# Mutating a minibinder against cellulose synthase

The target is cellulose synthase from Acetobacteraceae.

Target sequence: MSLFLREFASGFDEQVGQDARNRFLRTVGANMAARLALPRCDTVEELELEINALLSLIGWGQAGLTLDRDRQCLQVRHRGLPRIGALGAPAGYWLAACLAGMYETWIGRQPGAQNDCVMTWRPDQDCPDGTIVLDYGAVQK

Starting binder sequence: SLDWLDRLAVAEAVREAREYARALRDGDGDGDENRRRYDDAVQYLADSRRNNPEDADYFAEVER

A model of the two together, with the target as the first chain:
């Protein structure tokens, strides 16, 4: 546990608020993904394998991917995102927006990916096994 | 026409149809569930082909 990280995250939120923090972290995640290029993947199995190889390089846990044909979204179940106390939403996952930025960038750079798809997550979700659930799909207008 | 998520879904449905066809042939697992999943994947592929006639080459490649 790091006192510095807890005070940094808390102070950051006090200075800019959670919405601006999330926008900033999404950009950080996009930049991280740009430095760790994901190869072209043609199946969910390949995508999961390659994403997990990249996550292993930075020690940020692992992903399980499920394609939901009915909802037309790719669900990401991520375990092992570094926690910062009870800060952020979901609680302890202050870094969740960074993860969303990473996945959105990796997936959005796949050949043929649509510009109108985004990663989202529910800030109020329950994380009983340390698993955060994110969804990749079209933005509803 | 098929976007990226649609192409991923088509590829996944082909894989699922092959897996459940094999399981049914070999008698592995729950036969009723395997039949249901097989039928669902095949129906998805049929609907997707019908709705996306311009992507016939992609369907042929994935099913190769």
């Amino acid at each position: 546990m790091s006192l510095f990280l807890r005070e940094f995250a808390s102070g950051f939120d006090e200075q800019v608020g959670q919405d601006a923090r999330n926008r900033f972290l999404r950009t950080v995640g996009a930049n991280m993904a740009a430095r760790l290029a994901l190869p072209r993947c043609d199946t969910v199995e390949e995508l999961e394998l390659e994403i997990n190889a990249l996550l292993s390089l930075i020690g940020w846990g692992q992903a399980g991917l499920t394609l939901d044909r009915d909802r037309q979204c790719l669900q990401v179940r991520h375990r092992g995102l570094p926690r910062i106390g009870a800060l952020g939403a979901p609680a302890g996952y202050w870094l969740a927006a960074c993860l969303a930025g990473m996945y959105e960038t990796w997936i959005g750079r796949q050949p043929g990916a649509q510009n109108d798809c985004v990663m989202t997550w529910r800030p109020d979700q329950d994380c009983p096994d340390g698993t955060i659930v994110l969804d990749y799909g079209a933005v509803q207008k | 026409s098929l976007d990226w998520l649609d192409r991923l879904a088509v590829a996944e449905a082909v894989r699922e149809a092959r897996e459940y066809a094999r399981a049914l042939r070999d008698g592995d697992g729950d036969g009723d569930e395997n039949r249901r999943r097989y039928d669902d994947a095949v129906q998805y592929l049929a609907d997707s082909r019908r709705n996306n006639p311009e992507d016939a080459d992609y369907f042929a490649e994935v099913e190769r």

Every structure and every change in binding described here is a computed prediction, with no measurement behind it.

## Trial 1: E16R

Glu16, in the binder's first helix, forms a salt bridge with the target's Arg69. Replacing it with arginine is predicted to diminish binding sharply. The variant cannot be placed on the target with any confidence, probably because reversing the charge turns an attraction into a repulsion. The starting design remains the parent sequence.

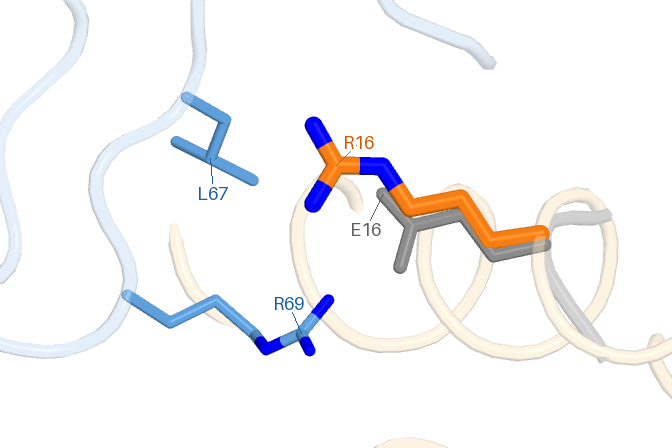
E16R near the target's Leu67 and Arg69, with the variant overlaid on the earlier pose, the old side chain in gray, the new one in orange and target residues in blue. The close-ups each come from a single predicted structure, whose polar contacts are dashed; only those that persist from model to model count as bonds in the text.

## Trial 2: D6E

Asp6, also in the first helix, only grazes the target's Gln72. Lengthening it to glutamate is expected to help, and D6E enters the parent sequence. Glu6 meets Gln72 just as lightly, so the contacts do not explain the gain. Glutamate generally suits a helix better than aspartate, which may contribute.

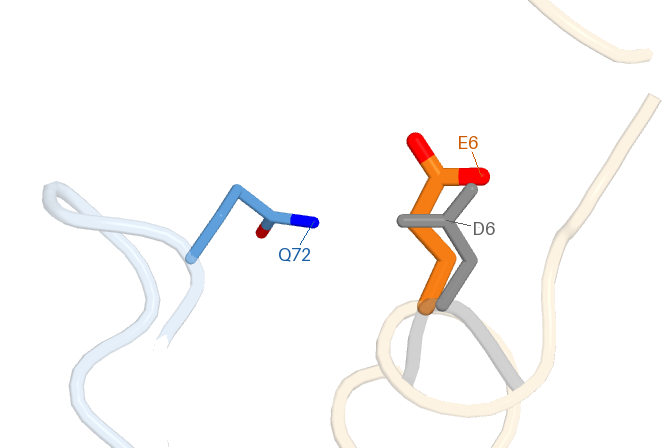
D6E beside the target's Gln72.

## Trial 3: S48M

Ser48 lies in the binder's second helix and has no lasting contact with the target. With methionine here, predicted binding is essentially unchanged. The longer, greasier side chain finds no partner either, and the mutation is left behind.

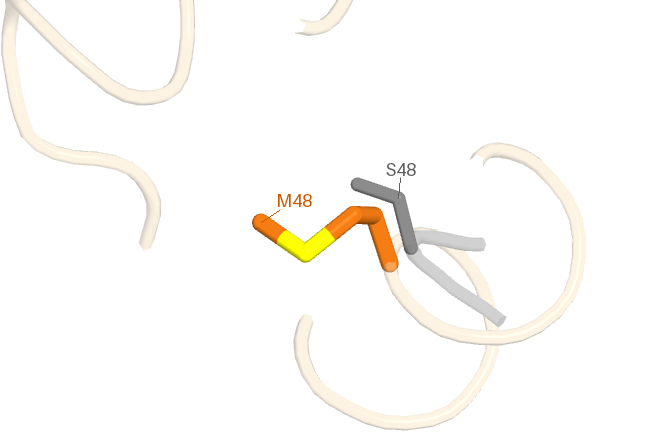
S48M, with no target residue close enough to be drawn.

## Trial 4: E6R

The binder's Glu6, at the fringe of the target's Gln72, becomes arginine. The predicted effect is negative, so glutamate stays. Arg6 still only brushes Gln72, while new salt bridges link the binder's Glu12 and Arg15 to the target's Arg69 and Glu45, respectively. These contacts do not account for the loss, and they show that extra salt bridges need not mean a better design.

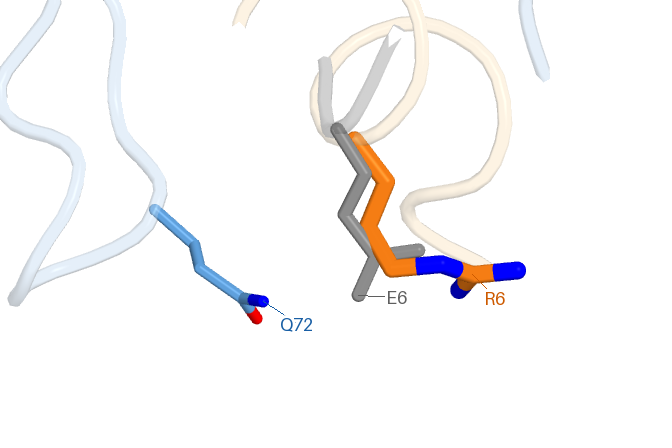
E6R beside the target's Gln72.

## Trial 5: D3Y

Asp3, in the loop before the first helix, rests against the target's Gln114. Tyrosine in its place is expected to make little difference and is not adopted. The ring keeps the Gln114 contact. The binder's Leu8 also reaches the target's Asp42, and Glu12 pairs with Arg69, without any evident net benefit.

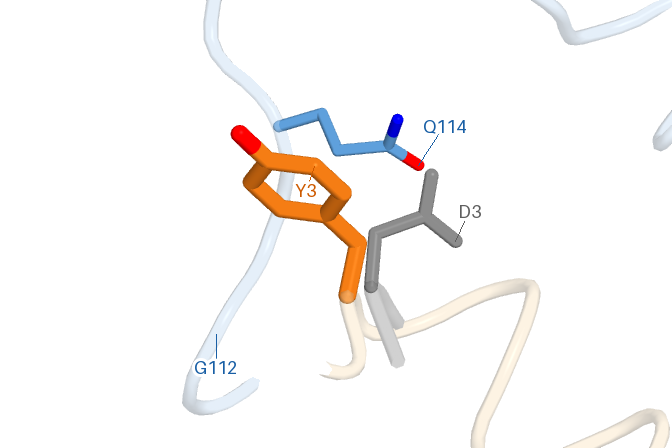
D3Y with the target's Gly112 and Gln114.

## Trial 6: D3L, A13R and R15Q

The binder's Asp3 contacts the target's Gln114, while in the first helix Ala13 lies against Arg69 and Arg15 skims Glu45. They become leucine, arginine and glutamine, respectively. This variant is expected to be a weaker binder, and the parent sequence stands.

Leu3 retains Gln114, Gln15 loses touch with the target, and Arg13 brings a positive charge up against Arg69. The binder's Ala9 and Tyr44 lose their contacts with Arg69, although Glu12 gains a salt bridge to it. Charge repulsion is a plausible cause, but this trial cannot separate the mutations.

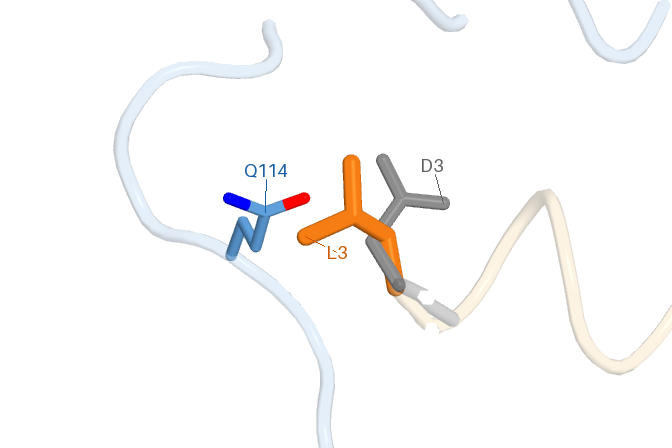
D3L, one of this trial's mutations, beside the target's Gln114.

## Trial 7: L8I

Leu8, in the first helix, sits against the target's Thr43. Exchanging it for isoleucine is expected to hurt, so leucine is retained. Ile8 touches both Asp42 and Thr43, and the binder's Arg15 gains a salt bridge to Glu45. Since the two side chains are isomers, shape is the likely issue: isoleucine branches closer to the backbone and may fit less comfortably.

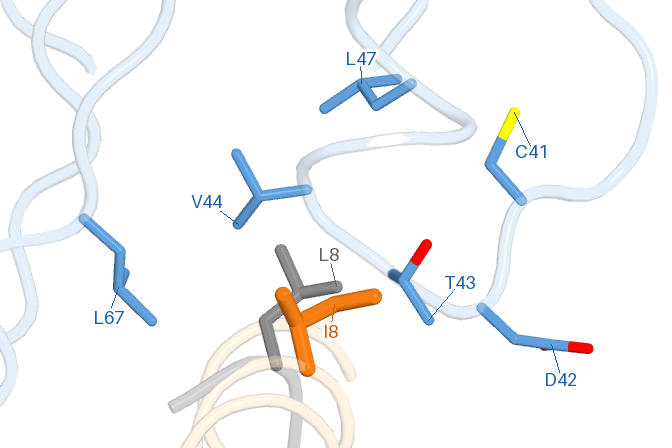
L8I among the target's Asp42, Thr43, Val44, Leu47 and Leu67.

## Trial 8: L8H

The same Leu8, next to the target's Thr43, now becomes histidine. The predicted effect is strongly negative, and the mutation is dropped. No reliable bound arrangement emerges. A flat, polar ring is presumably a poor substitute in a spot that suits leucine's shape and nonpolar surface.

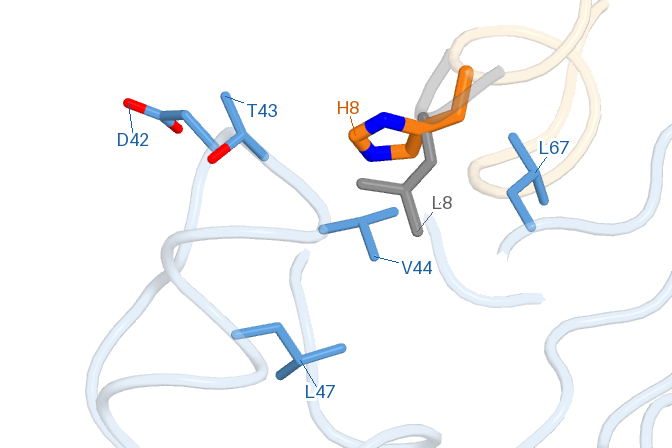
L8H among the target's Asp42, Thr43, Val44, Leu47 and Leu67.

## Trial 9: L5R

Leu5, in the first helix, lightly touches the target's Leu67, Gln72, Leu74, Cys117, Tyr136 and Gly137. With arginine here, the design is expected to be a far weaker binder, so Leu5 stays. The position of the variant on the target is uncertain. This largely nonpolar patch probably cannot accommodate a long, charged side chain, which suggests that light contacts can still mark a demanding site.

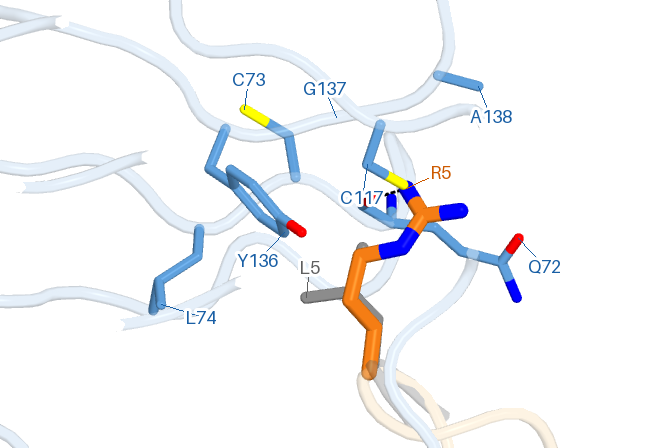
L5R with target residues including Gln72, Leu74, Cys117 and Tyr136.

## Trial 10: D3L

The binder's Asp3, against the target's Gln114, changes to leucine, this time alone. The mutation is predicted to boost binding and joins the parent sequence.

Leu3 keeps the Gln114 contact, and the Glu12–Arg69 and Arg15–Glu45 salt bridges appear. Both also appear with the unfavorable E6R, so they hardly explain the gain. Leucine may simply fit beside Gln114 better than aspartate or tyrosine. The loss in trial 6 now points to A13R, R15Q or the combination.

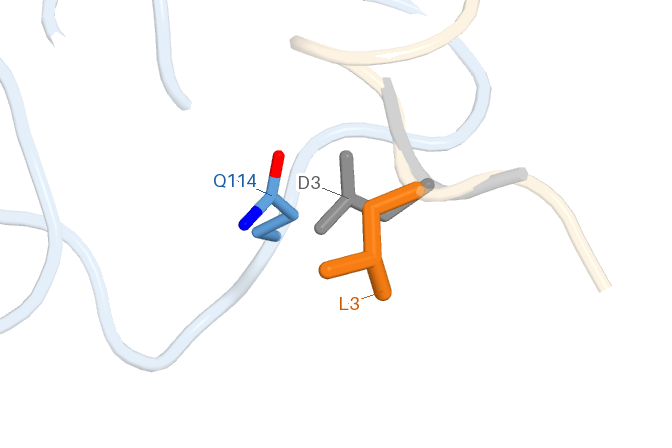
D3L on its own, beside the target's Gln114.

## Trial 11: W4Y

Trp4, early in the first helix, nestles among the target's Leu47, Ile107, Gln110, Gly112, Ala113, Gln114 and Tyr136, and its backbone hydrogen-bonds to Gln114. Substituting tyrosine is expected to give a stronger binder, and W4Y is carried forward.

Tyr4 keeps Ile107, Gln110, Gly112 and Ala113 but gives up the rest. It hydrogen-bonds to the backbone of the target's Cys41, and its own backbone bonds to that of Gly112. The backbone of the binder's Glu6 also gains a hydrogen bond to Gln72. The smaller ring may let this end of the helix settle more closely onto the target.

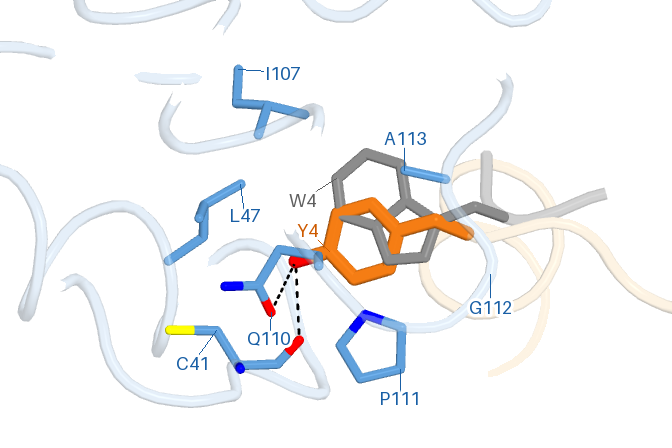
W4Y with target residues including Cys41, Leu47, Ile107, Gln110 and Gly112.

## Trial 12: L3N, A9G and L45V

The binder's Leu3 contacts the target's Gln114, Ala9 in the first helix contacts Arg69, and Leu45 in the second helix has no regular partner on the target. They become asparagine, glycine and valine, respectively. Together the mutations are expected to help, and all pass into the parent sequence.

Asn3 adds a hydrogen bond to Gln114, Gly9 only skims Leu67 and Arg69, and Val45 stays clear of the target. The binder's Ala13 now rests on Arg69, while Arg7 loses a hydrogen bond to the backbone of Pro111. Pairing of the Asn3 and Gln114 amides is a reasonable explanation, but no single mutation can be credited.

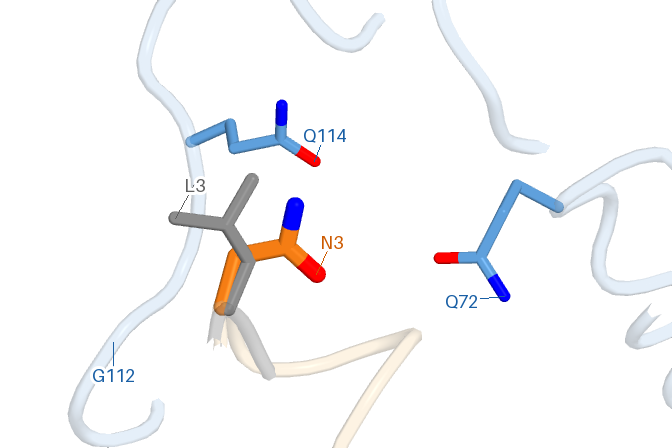
L3N with the target's Gln72, Gly112 and Gln114.

## Trial 13: Y4F

The binder's Tyr4 hydrogen-bonds to the target's Gln110 and the Cys41 backbone, and lies against Ile107, Gln110, Gly112 and Ala113. Phenylalanine removes its hydroxyl group. The predicted effect is about neutral, and tyrosine remains.

Phe4 lacks the Cys41 and Gln110 hydrogen bonds but gains contact with Leu47 and keeps the backbone bond to Gly112. The binder's Arg7 regains its bond to Pro111. The hydroxyl thus seems dispensable, and the advantage over tryptophan more likely comes from ring size.

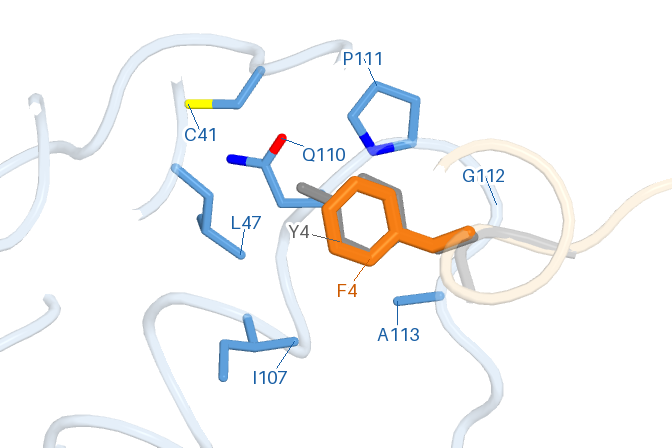
Y4F with target residues including Cys41, Leu47, Ile107, Gln110 and Gly112.

## Trial 14: G9Y, A13Y and Y44Q

The binder's Gly9 grazes the target's Leu67 and Arg69, while Ala13 and the second helix's Tyr44 both lean on Arg69. Positions 9 and 13 become tyrosine, and position 44 glutamine. The set is predicted to diminish binding greatly and is discarded.

Tyr9 contacts Leu67, Arg69 and Gln72 and hydrogen-bonds to the backbones of Asp68 and Cys73. Tyr13 stays on Arg69, but Gln44 disengages. Although the binder's Leu8 and Glu12 now reach Leu67, Leu5 loses Gln72 and Tyr136, and Glu6 loses its bond to Gln72. The added rings may displace the helix, though removing Tyr44 could also be responsible.

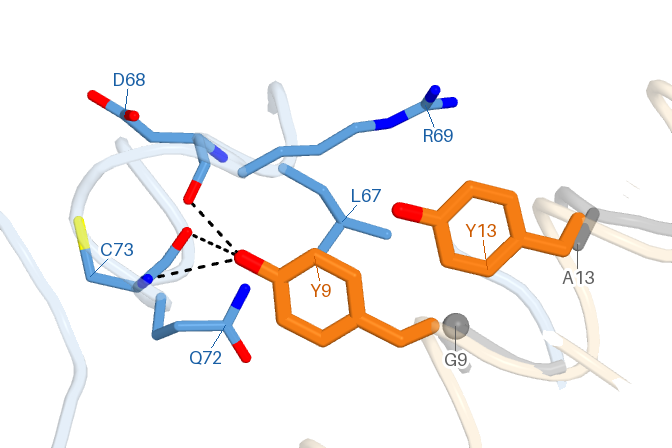
G9Y and A13Y with the target's Leu67, Asp68, Arg69, Gln72 and Cys73.

## Trial 15: L8F

In the current parent sequence, Leu8 contacts the target's Thr43 and Val44. Phenylalanine here is expected to hurt considerably and is not kept. Phe8 touches Asp42 and Leu47 as well, so more contact is no guarantee of a better fit. Taken with isoleucine and histidine, the result suggests that the site selects for leucine's shape, and that being hydrophobic is not enough.

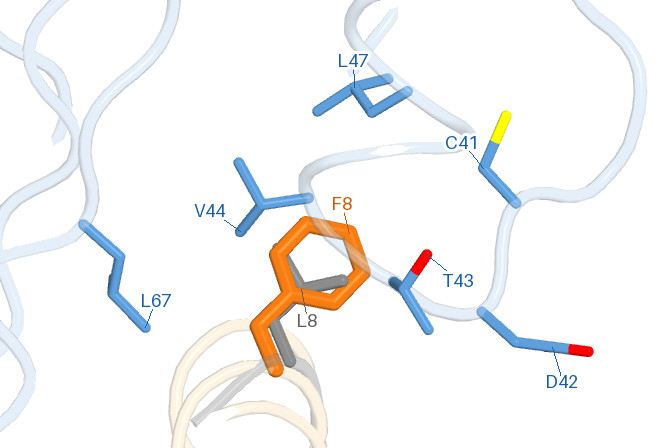
L8F among the target's Asp42, Thr43, Val44, Leu47 and Leu67.

## Trial 16: R7S

Arg7, in the first helix, holds its positive charge near the target's Arg40. Shortening it to serine leaves predicted binding about where it was, and the parent sequence is unchanged. Ser7 makes no persistent target contact. The repulsion it removes may be mild, perhaps because water screens the charges.

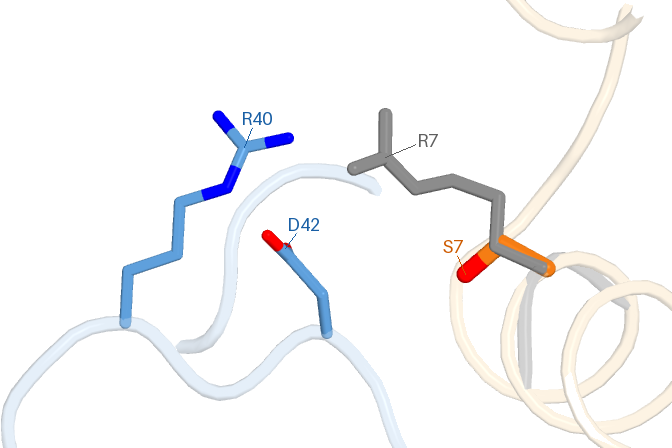
R7S near the target's Arg40 and Asp42.

## Trial 17: A13H

The binder's Ala13, resting on the target's Arg69, becomes histidine. The predicted effect is negative, so alanine stays. His13 touches Arg69 and hydrogen-bonds to it, and the binder's Arg15 meets Glu45. However, the Glu12–Arg69 salt bridge and the Glu6–Gln72 hydrogen bond disappear. A larger residue here may crowd Arg69, a reading consistent with the variants containing Arg13 or Tyr13.

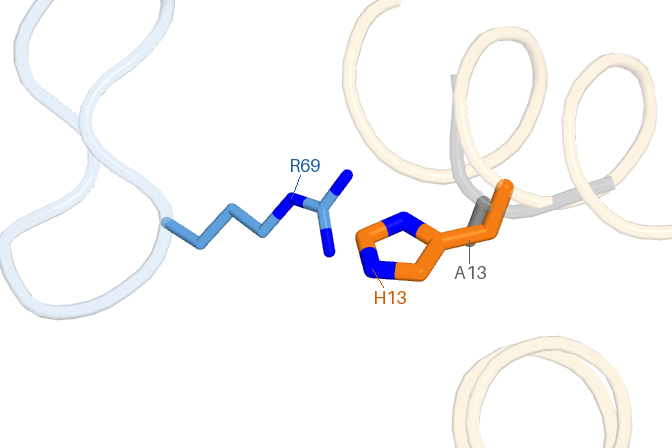
A13H beside the target's Arg69.

## The final design

The best design overall is the parent sequence from trial 12, which differs from the start by D3N, W4Y, D6E, A9G and L45V. It is expected to be a much stronger binder than the starting design, and its interface is modelled with confidence.

Final binder sequence: SLNYLERLGVAEAVREAREYARALRDGDGDGDENRRRYDDAVQYVADSRRNNPEDADYFAEVER

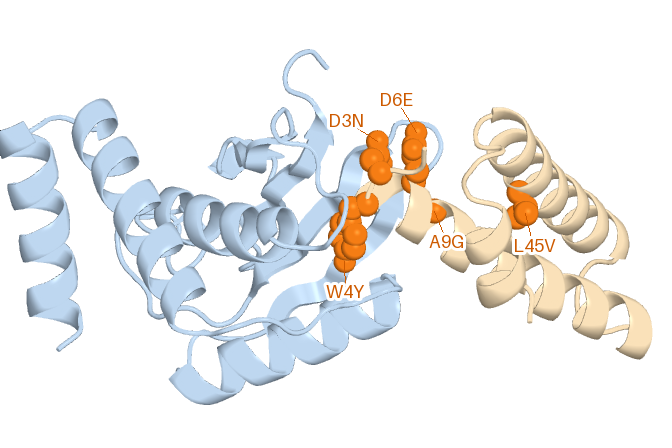
The whole final complex, with the target in pale blue, the binder in pale orange and side chains that differ from the start as orange spheres.

## What this target wants from a binder

The predictions favor an interface carried mainly by the binder's first helix. Position 4 suits a single aromatic ring, tyrosine or phenylalanine, against the target's Ile107, Gln110 and Ala113. Leucine is favored at position 5, by Gln72 and Tyr136, and at position 8, by Thr43 and Val44. Arginine at 5 and isoleucine, histidine or phenylalanine at 8 are all predicted to weaken binding.

Around the target's Arg69, the predictions favor negative charge and room. The binder's Glu16 and Glu12 supply salt bridges, Ala13 stays small, and Tyr44 adds contact from the second helix. Arginine at 16 and bulk at 13 are best avoided. A small residue at 9 also seems prudent, although that position is never changed alone.

At the edges, glutamate is preferred to aspartate or arginine at position 6. Beside the target's Gln114, position 3 does well with leucine, or with asparagine alongside Gly9 and Val45. Positions 7 and 48 tolerate the substitutions tried. Throughout, the predictions favor side chains that fit the available space over those that merely touch more of the target.